Shaping a helical minibinder against phospholipase A2

A surface that mixes hydrocarbon with polar groups poses a double problem: a binder must cover the oily patches without stranding hydrogen-bonding groups away from water. This site on simian phospholipase A2 presented such a mixture, with aromatic, aliphatic and polar residues spread over loops and helices.

Target sequence: MKDFLPLAWFLACSVPAVQGGLLDLKSMIEKVTGKNALTNYGFYGCYCGWGGRGTPKDGTDRCCWVHDHCYGRLEEKGCNIRTQSYKYRFAWGLVTCEPGPFCHVQLCACDRKLVYCLKRNLWSYNPQYQYFPNILCS

Starting binder sequence: EFSKEEIAELELLEANFNRKEGELSKKAKATGSKKVKREILKQASNLKKNFIESLQEIVKRARQ

Computed backbone of the complex, before any changes:
């Protein structure tokens, strides 16, 4: 089960027929942090991109840990986090989630919380965790 | 937007990544040498970096 979120993320960026929440997540990360989502967060630490196991490495990794749990709760409620799209606006440093069905709004809220957390933790972003080996996450 | 050939290239890239990552993980768990383990873990990190760079290159070519 370690690979289902990272695979969907990479495929969403690579397969044009796939539309959905992971493309929205990529867009929101890049607008809020100014960093490329895949290179900076695709394999970061123990939880960013590849959610998994162990103690989060730092503040950035904890953001992703919380986000993985946010997504897990939505999956339990029947939301399809891989393909469910939402609409949001980004202006003046603020993410505004557009009204809509439960899963759309809640998925947007999970992602908004993540990107604010990632921005707050940019000061401590550690390049040594950028491509972190999974076996160190136990 | 991606051709059938490009999709096959992406699938091969992913399959090769998963195979190599699994092999490195097994080697790292099997060794008792801290020095050898550090080298294997460095290779695992480079594998992830190379995967993302290869993915981005395929996407860049497809969008030309």
């Amino acid at each position: 089960m370690k690979d289902f979120l990272p695979l969907a993320w990479f495929l969403a960026c690579s397969v044009p027929a796939v539309q959905g929440g992971l493309l929205d997540l990529k867009s929101m990360i890049e607008k809020v942090t100014g960093k490329n989502a895949l290179t900076n967060y695709g394999f970061y630490g123990c939880y960013c991109g590849w959610g998994g196991r162990g103690t989060p490495k730092d503040g950035t990794d904890r953001c992703c840990w919380v986000h993985d749990h946010c997504y897990g709760r939505l999956e339990e409620k029947g939301c399809n986090i891989r393909t469910q799209s939402y609409k949001y606006r980004f202006a003046w440093g603020l993410v505004t989630c557009e009204p809509g069905p439960f899963c759309h709004v809640q998925l947007c809220a999970c992602d908004r919380k993540l990107v604010y957390c990632l921005k707050r933790n940019l000061w401590s972003y550690n390049p040594q965790y950028q491509y972190f080996p999974n076996i160190l996450c136990s | 937007e991606f051709s059938k050939e490009e999709i096959a290239e992406l699938e091969l890239l992913e399959a090769n990544f998963n195979r190599k990552e699994g092999e490195l993980s097994k080697k790292a768990k099997a060794t008792g040498s801290k020095k050898v383990k550090r080298e294997i873990l460095k290779q695992a990190s480079n594998l992830k970096k190379n995967f993302i760079e290869s993915l981005q290159e395929i996407v860049k070519r497809a969008r030309q």

All structures and binding outcomes were computed, and none was tested by experiment.

The binder had 64 residues and two helices. Its second helix supplied most of the starting contacts, lying against target residues that included Phe10, Phe43, Tyr131 and Pro133. Each candidate was made from the current lead, the best design so far, and compared with it. Mutations were carried forward only when they improved the prediction.

1. The Leu10Lys/Leu41Val candidate was predicted to bind about as strongly as the starting design. Binder Val41 kept leucine's contacts with target Pro133 and Leu136 and added Ile135, while binder Lys10 reached target Phe10. The pose shifted, and contacts gained and lost elsewhere may have balanced out.

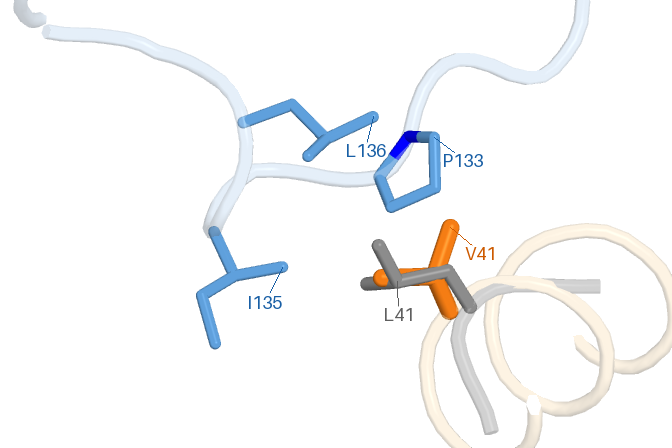
Leu41Val is shown beside target Pro133, Ile135 and Leu136, with the old side chain gray, the new one orange and target residues blue. Here and below, any dashes link polar atoms that lie close in one sampled model; a bond that most other predictions lack is treated as absent in the text.

2. With Phe51Leu included, the binder was expected to underperform the current lead. Phe51, on its second helix, had rested against target Phe10 and Phe43. The mutant could not be placed reliably, but a smaller, nonaromatic side chain plausibly covered these rings less well.

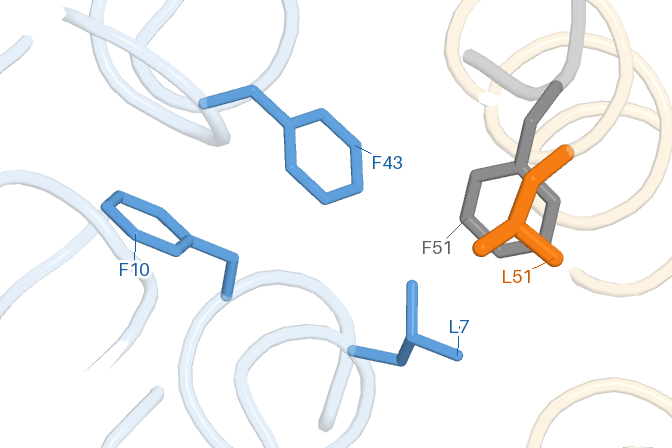
Phe51Leu is shown with target Leu7, Phe10 and Phe43.

3. Introducing Lys49Arg left the predicted affinity essentially unchanged. Both side chains lay against target Tyr131 from the second helix, suggesting that either long, flexible stem could serve.

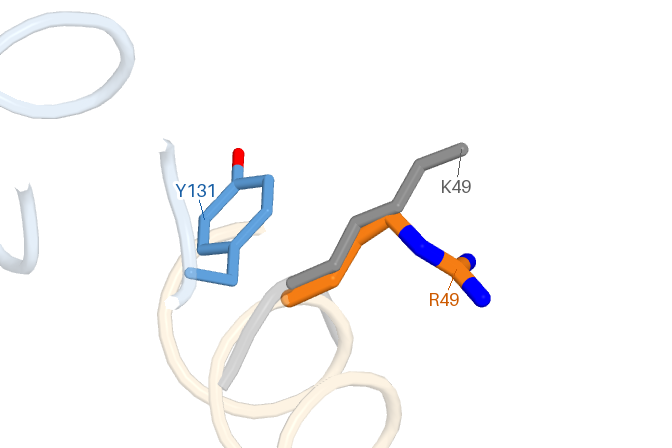
Lys49Arg is shown beside target Tyr131.

4. The Phe51Tyr/Ile52Met candidate was predicted to bind less strongly. Both original residues had touched target Phe10 and Phe43, and Ile52 also met Leu38, Thr39 and Tyr131. No dependable pose emerged, so the cost could have come from the added hydroxyl, the more flexible methionine or both.

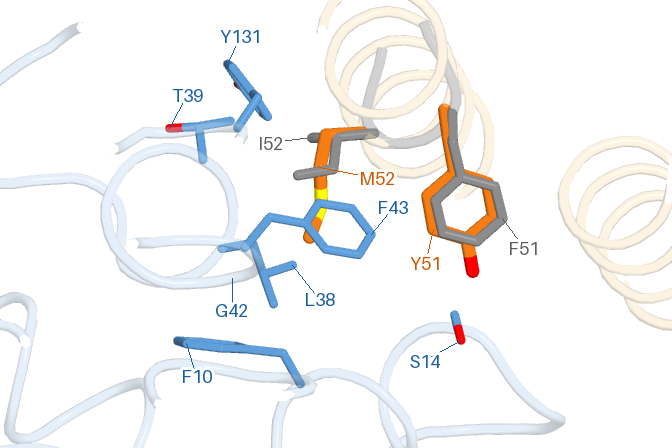
Phe51Tyr/Ile52Met is shown with target Phe10, Leu38, Phe43 and Tyr131.

5. A binder carrying Lys49Ile was predicted to fall behind the current lead. Lysine had leaned on target Tyr131, whereas the mutant's placement was uncertain. Isoleucine, shorter and branched near the backbone, may have lacked the reach of lysine and arginine.

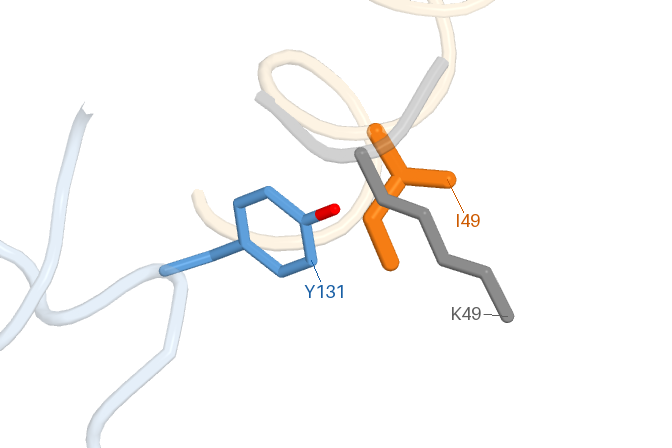
Lys49Ile is shown beside target Tyr131.

6. Introducing Ser45Met made little difference to the modelled affinity. This second-helix position lost its hydrogen bond to the backbone of target Tyr131 but still touched that residue and added Pro133 as the pose shifted. Nonpolar contact may have compensated for the missing bond.

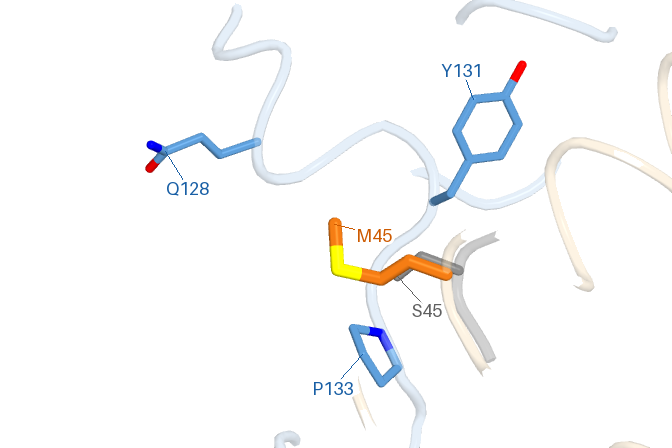
Ser45Met is shown with target Gln128, Tyr131 and Pro133.

7. The Ala28Tyr candidate was predicted to bind more strongly, and became the current lead. Alanine on the first helix had only grazed target Ile135, whereas tyrosine settled against it, presumably covering exposed hydrocarbon with its ring. Binder Ala44 also gained contact with target Pro133, although binder Ile52 lost target Phe10.

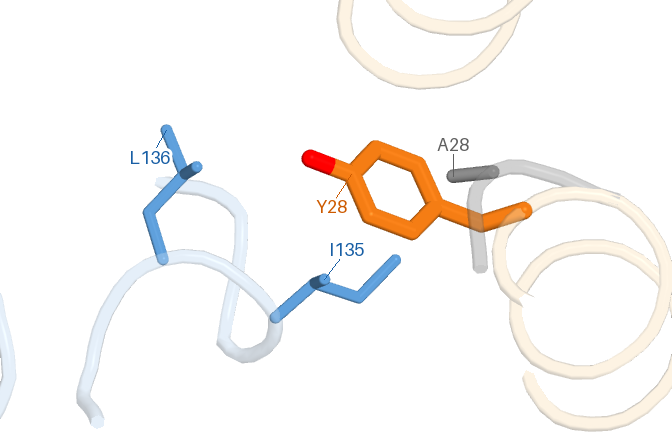
Ala28Tyr is shown with target Ile135 and Leu136.

8. With Lys48Gln included, the binder was predicted to outbind the current lead by a wide margin, and the mutation was kept. In that lead, this second-helix lysine had touched target Phe43, Tyr131 and Phe132. Glutamine retained the first two contacts and hydrogen-bonded to the Phe132 backbone, as lysine had in the starting design. A neutral amide was plausibly cheaper than a charge to bury among these rings. The pose also shifted, bringing binder Glu1 to target Gln19 and binder Ser25 to target Ile135.

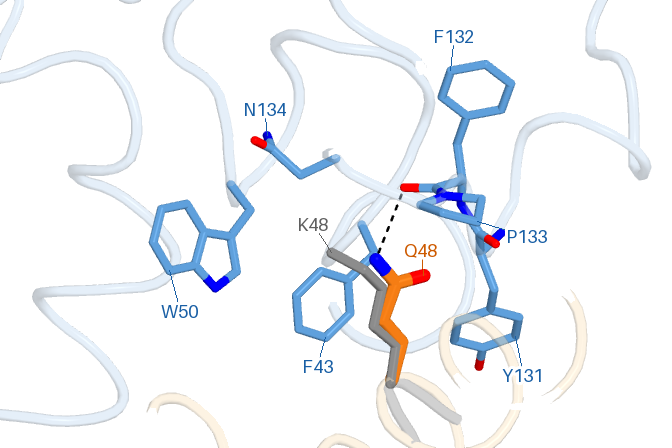
Lys48Gln is shown with target Phe43, Tyr131 and Phe132.

9. Introducing Ser45Asp/Ile52Thr sharply decreased the predicted affinity and left no trustworthy pose. Aspartate could not donate serine's hydrogen bond to the target Tyr131 backbone, and threonine offered less hydrocarbon than isoleucine to target Leu38 and Phe43. Either change might have been responsible.

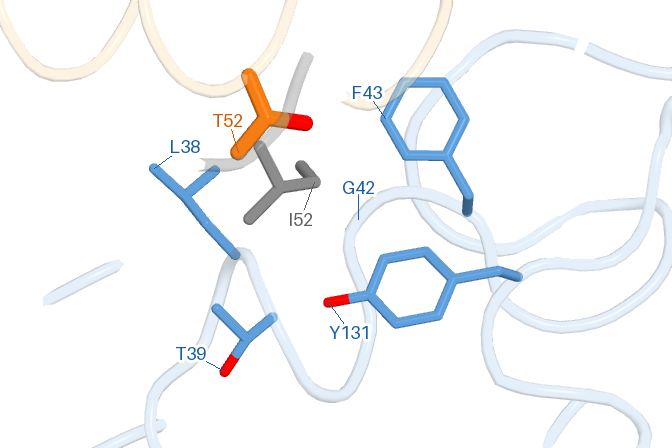
Ile52Thr is shown with target Leu38, Thr39, Phe43 and Tyr131.

10. The Glu1Gln/Arg63Glu candidate was expected to bind more strongly, and both mutations entered the current lead. The binder's first residue moved from target Gln19 to Leu23. Near the end of the second helix, where arginine had lacked a steady partner, Glu63 formed a salt bridge with target Lys26, which binder Val59 now also touched. Charge pairing was a plausible contributor, but neither mutation was tested alone.

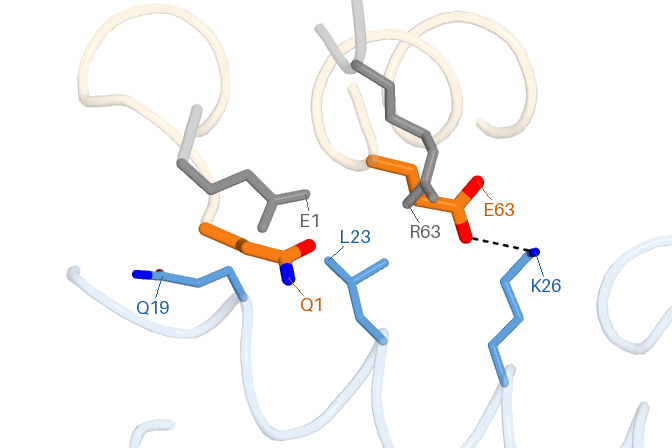
Glu1Gln/Arg63Glu is shown with target Gln19, Leu23 and Lys26.

11. With Leu10Phe included, the binder was expected to track the current lead closely. The first-helix leucine had only brushed target Cys13. Phenylalanine reached target Val18, and binder Glu14 gained a hydrogen bond to target Trp50, yet these additions brought no clear benefit.

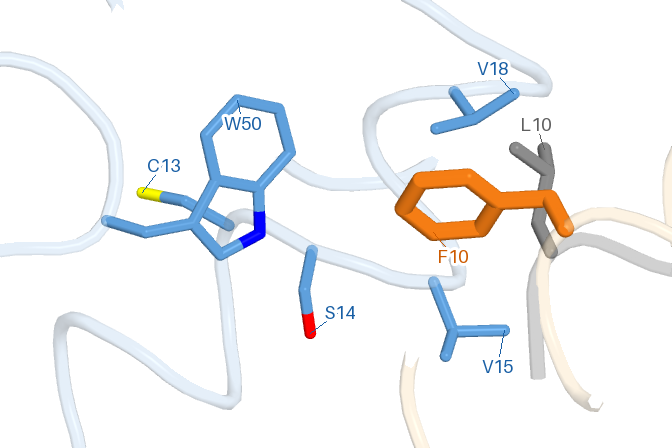
Leu10Phe is shown with target Cys13, Val18 and Trp50.

12. Introducing Lys49Met left the computed affinity about the same. Methionine lay against target Tyr131 just as lysine had. Together with the arginine and isoleucine results, this suggested that a long, flexible stem mattered more here than charge.

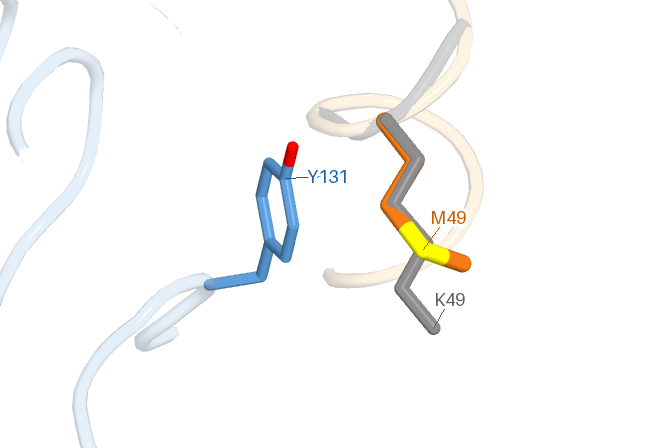
Lys49Met is shown beside target Tyr131.

13. The Gln48Trp candidate was predicted to bind far less strongly. Tryptophan touched target Phe43, Tyr131 and Pro133 but gave up the hydrogen bond to the Phe132 backbone. The pose shifted and binder Leu41 lost target Ile135, suggesting that the bulky ring fitted poorly despite its aromatic neighbors.

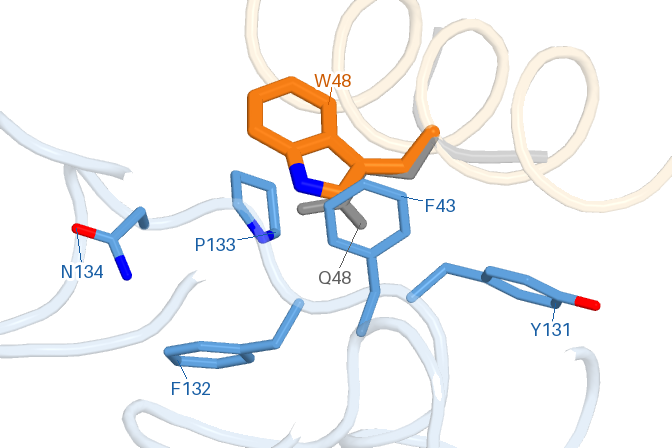
Gln48Trp is shown with target Phe43, Tyr131, Phe132 and Pro133.

14. A binder carrying Ile52Asn was predicted to underperform the current lead. Asparagine still touched target Phe43 and Tyr131 and hydrogen-bonded to Tyr131 and the Leu38 backbone, but lost isoleucine's packing against Leu38 and Thr39. The new bonds apparently did not repay the loss of hydrophobic contact.

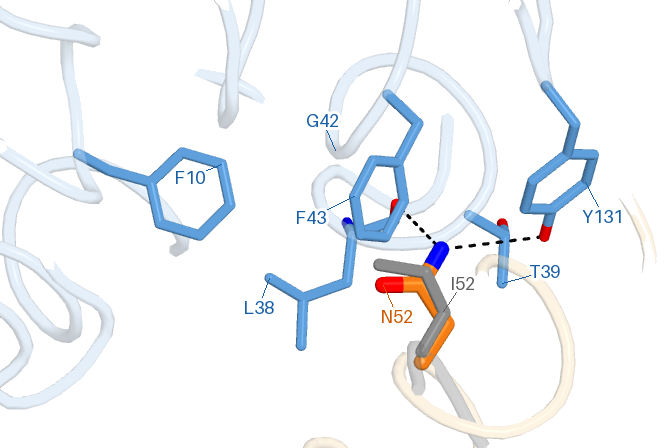
Ile52Asn is shown with target Leu38, Thr39, Phe43 and Tyr131.

15. Introducing Glu21Met decreased the predicted affinity. The first-helix glutamate had only skimmed target Asn134 and Ile135, and methionine found no lasting partner, so local contacts did not explain the result. The effect may have been indirect, since the shifted pose separated binder Ala44 from target Pro133 and binder Gln48 from target Tyr131, although other contacts formed.

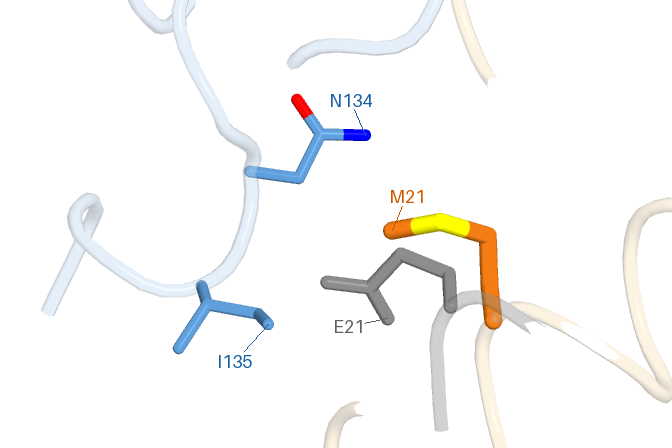
Glu21Met is shown with target Asn134 and Ile135.

16. The Leu55Met candidate was predicted to bind about as strongly as the current lead. This second-helix position kept target Leu38 and exchanged Phe10 for Val18 and Trp50. One set of hydrophobic partners seemed as serviceable as the other.

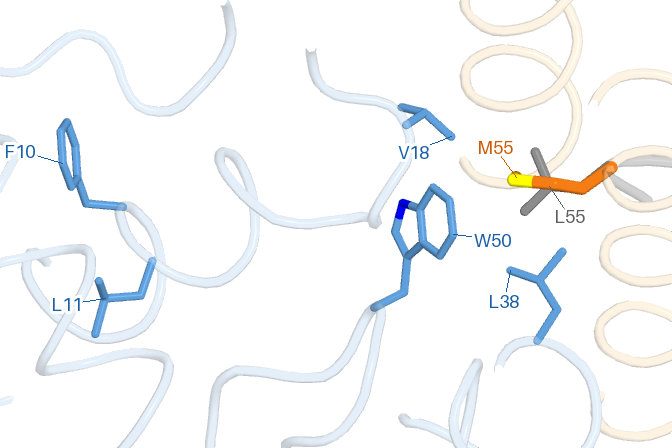
Leu55Met is shown with target Phe10, Val18, Leu38 and Trp50.

17. With Glu11Asp included, the binder was expected to stay level with the current lead. The first-helix glutamate had made no consistent contact, and aspartate scarcely reached target Val15. Shortening a peripheral side chain while preserving its charge apparently mattered little.

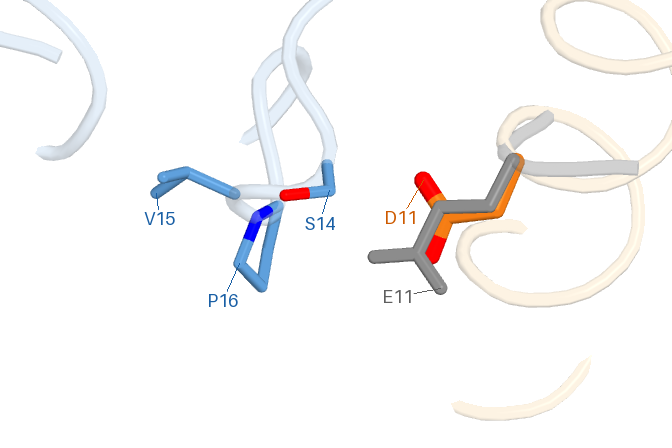
Glu11Asp is shown with target Ser14, Val15 and Pro16.

18. Introducing Ser25Thr/Gln48Pro greatly decreased the modelled affinity. Binder position 25 only grazed target Ile135 before and after. Pro48 still touched target Phe43 and Tyr131 but lost the hydrogen bond to Phe132. Because proline also strains helices, it was the likelier cause, although the mutations were not separated.

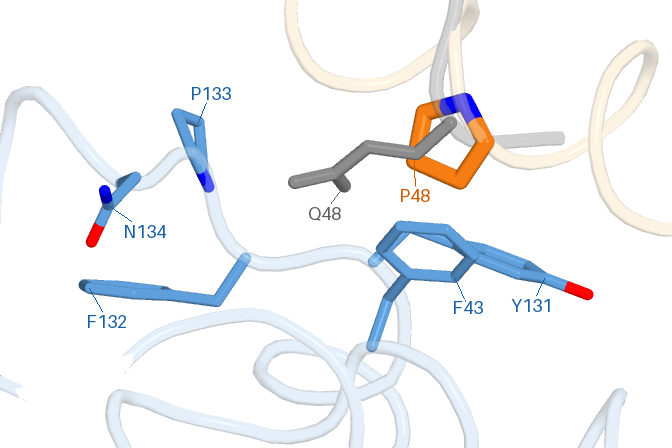
Gln48Pro is shown with target Phe43, Tyr131 and Phe132.

19. The Ile7Val candidate was expected to bind about as strongly as the current lead. Isoleucine on the first helix had rested on target Pro16, whereas the shorter valine only brushed Val15. The original contact therefore seemed to contribute little.

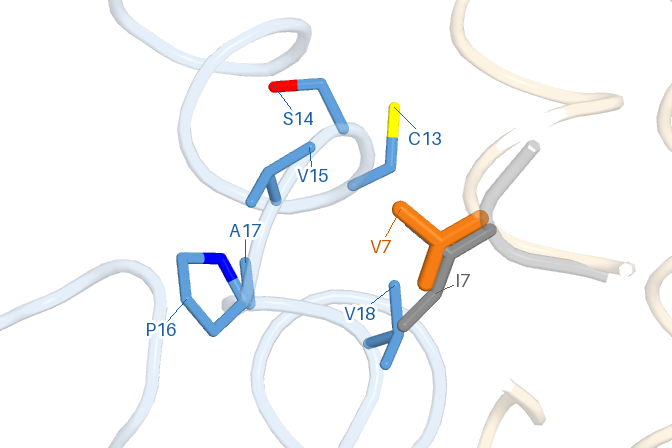
Ile7Val is shown with target Val15 and Pro16.

The best design was candidate 10, which carried Glu1Gln/Ala28Tyr/Lys48Gln/Arg63Glu and was predicted to bind far more strongly than the starting design.

Final binder sequence: QFSKEEIAELELLEANFNRKEGELSKKYKATGSKKVKREILKQASNLQKNFIESLQEIVKRAEQ

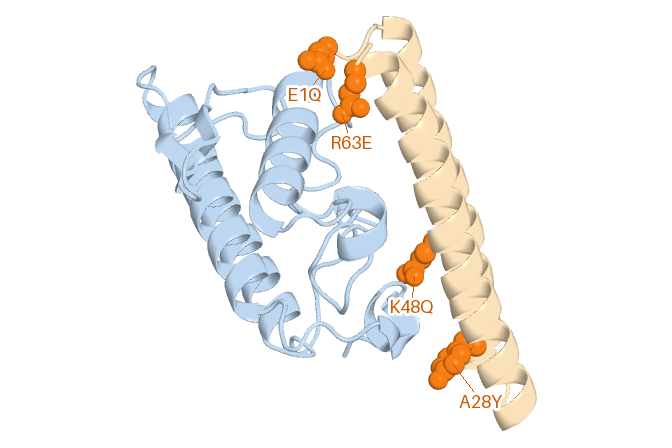
The final complex is shown with the target pale blue, the binder pale orange and side chains that differ from the start as orange spheres.

The predictions favored a second helix that covered target Phe43 and its neighbors with binder Phe51 and Ile52, alongside a neutral Gln48 bonded to the target Phe132 backbone. They also favored a large side chain such as tyrosine at binder position 28, against target Ile135, and a long, flexible one at position 49, against target Tyr131. At the binder's ends, Gln1 and Glu63 were favored as a pair, facing target Leu23 and Lys26 respectively. Binder positions 7, 10, 11 and 55 tolerated the replacements tried, and position 45 accepted methionine.

The changes to avoid in the binder, by these predictions, were lysine, tryptophan and probably proline at 48, leucine at 51, polar residues at 52, isoleucine at 49 and methionine at 21. Overall, the models favored hydrophobic cover for the target's aromatic patch, with an uncharged hydrogen-bonding partner for the backbone beside it.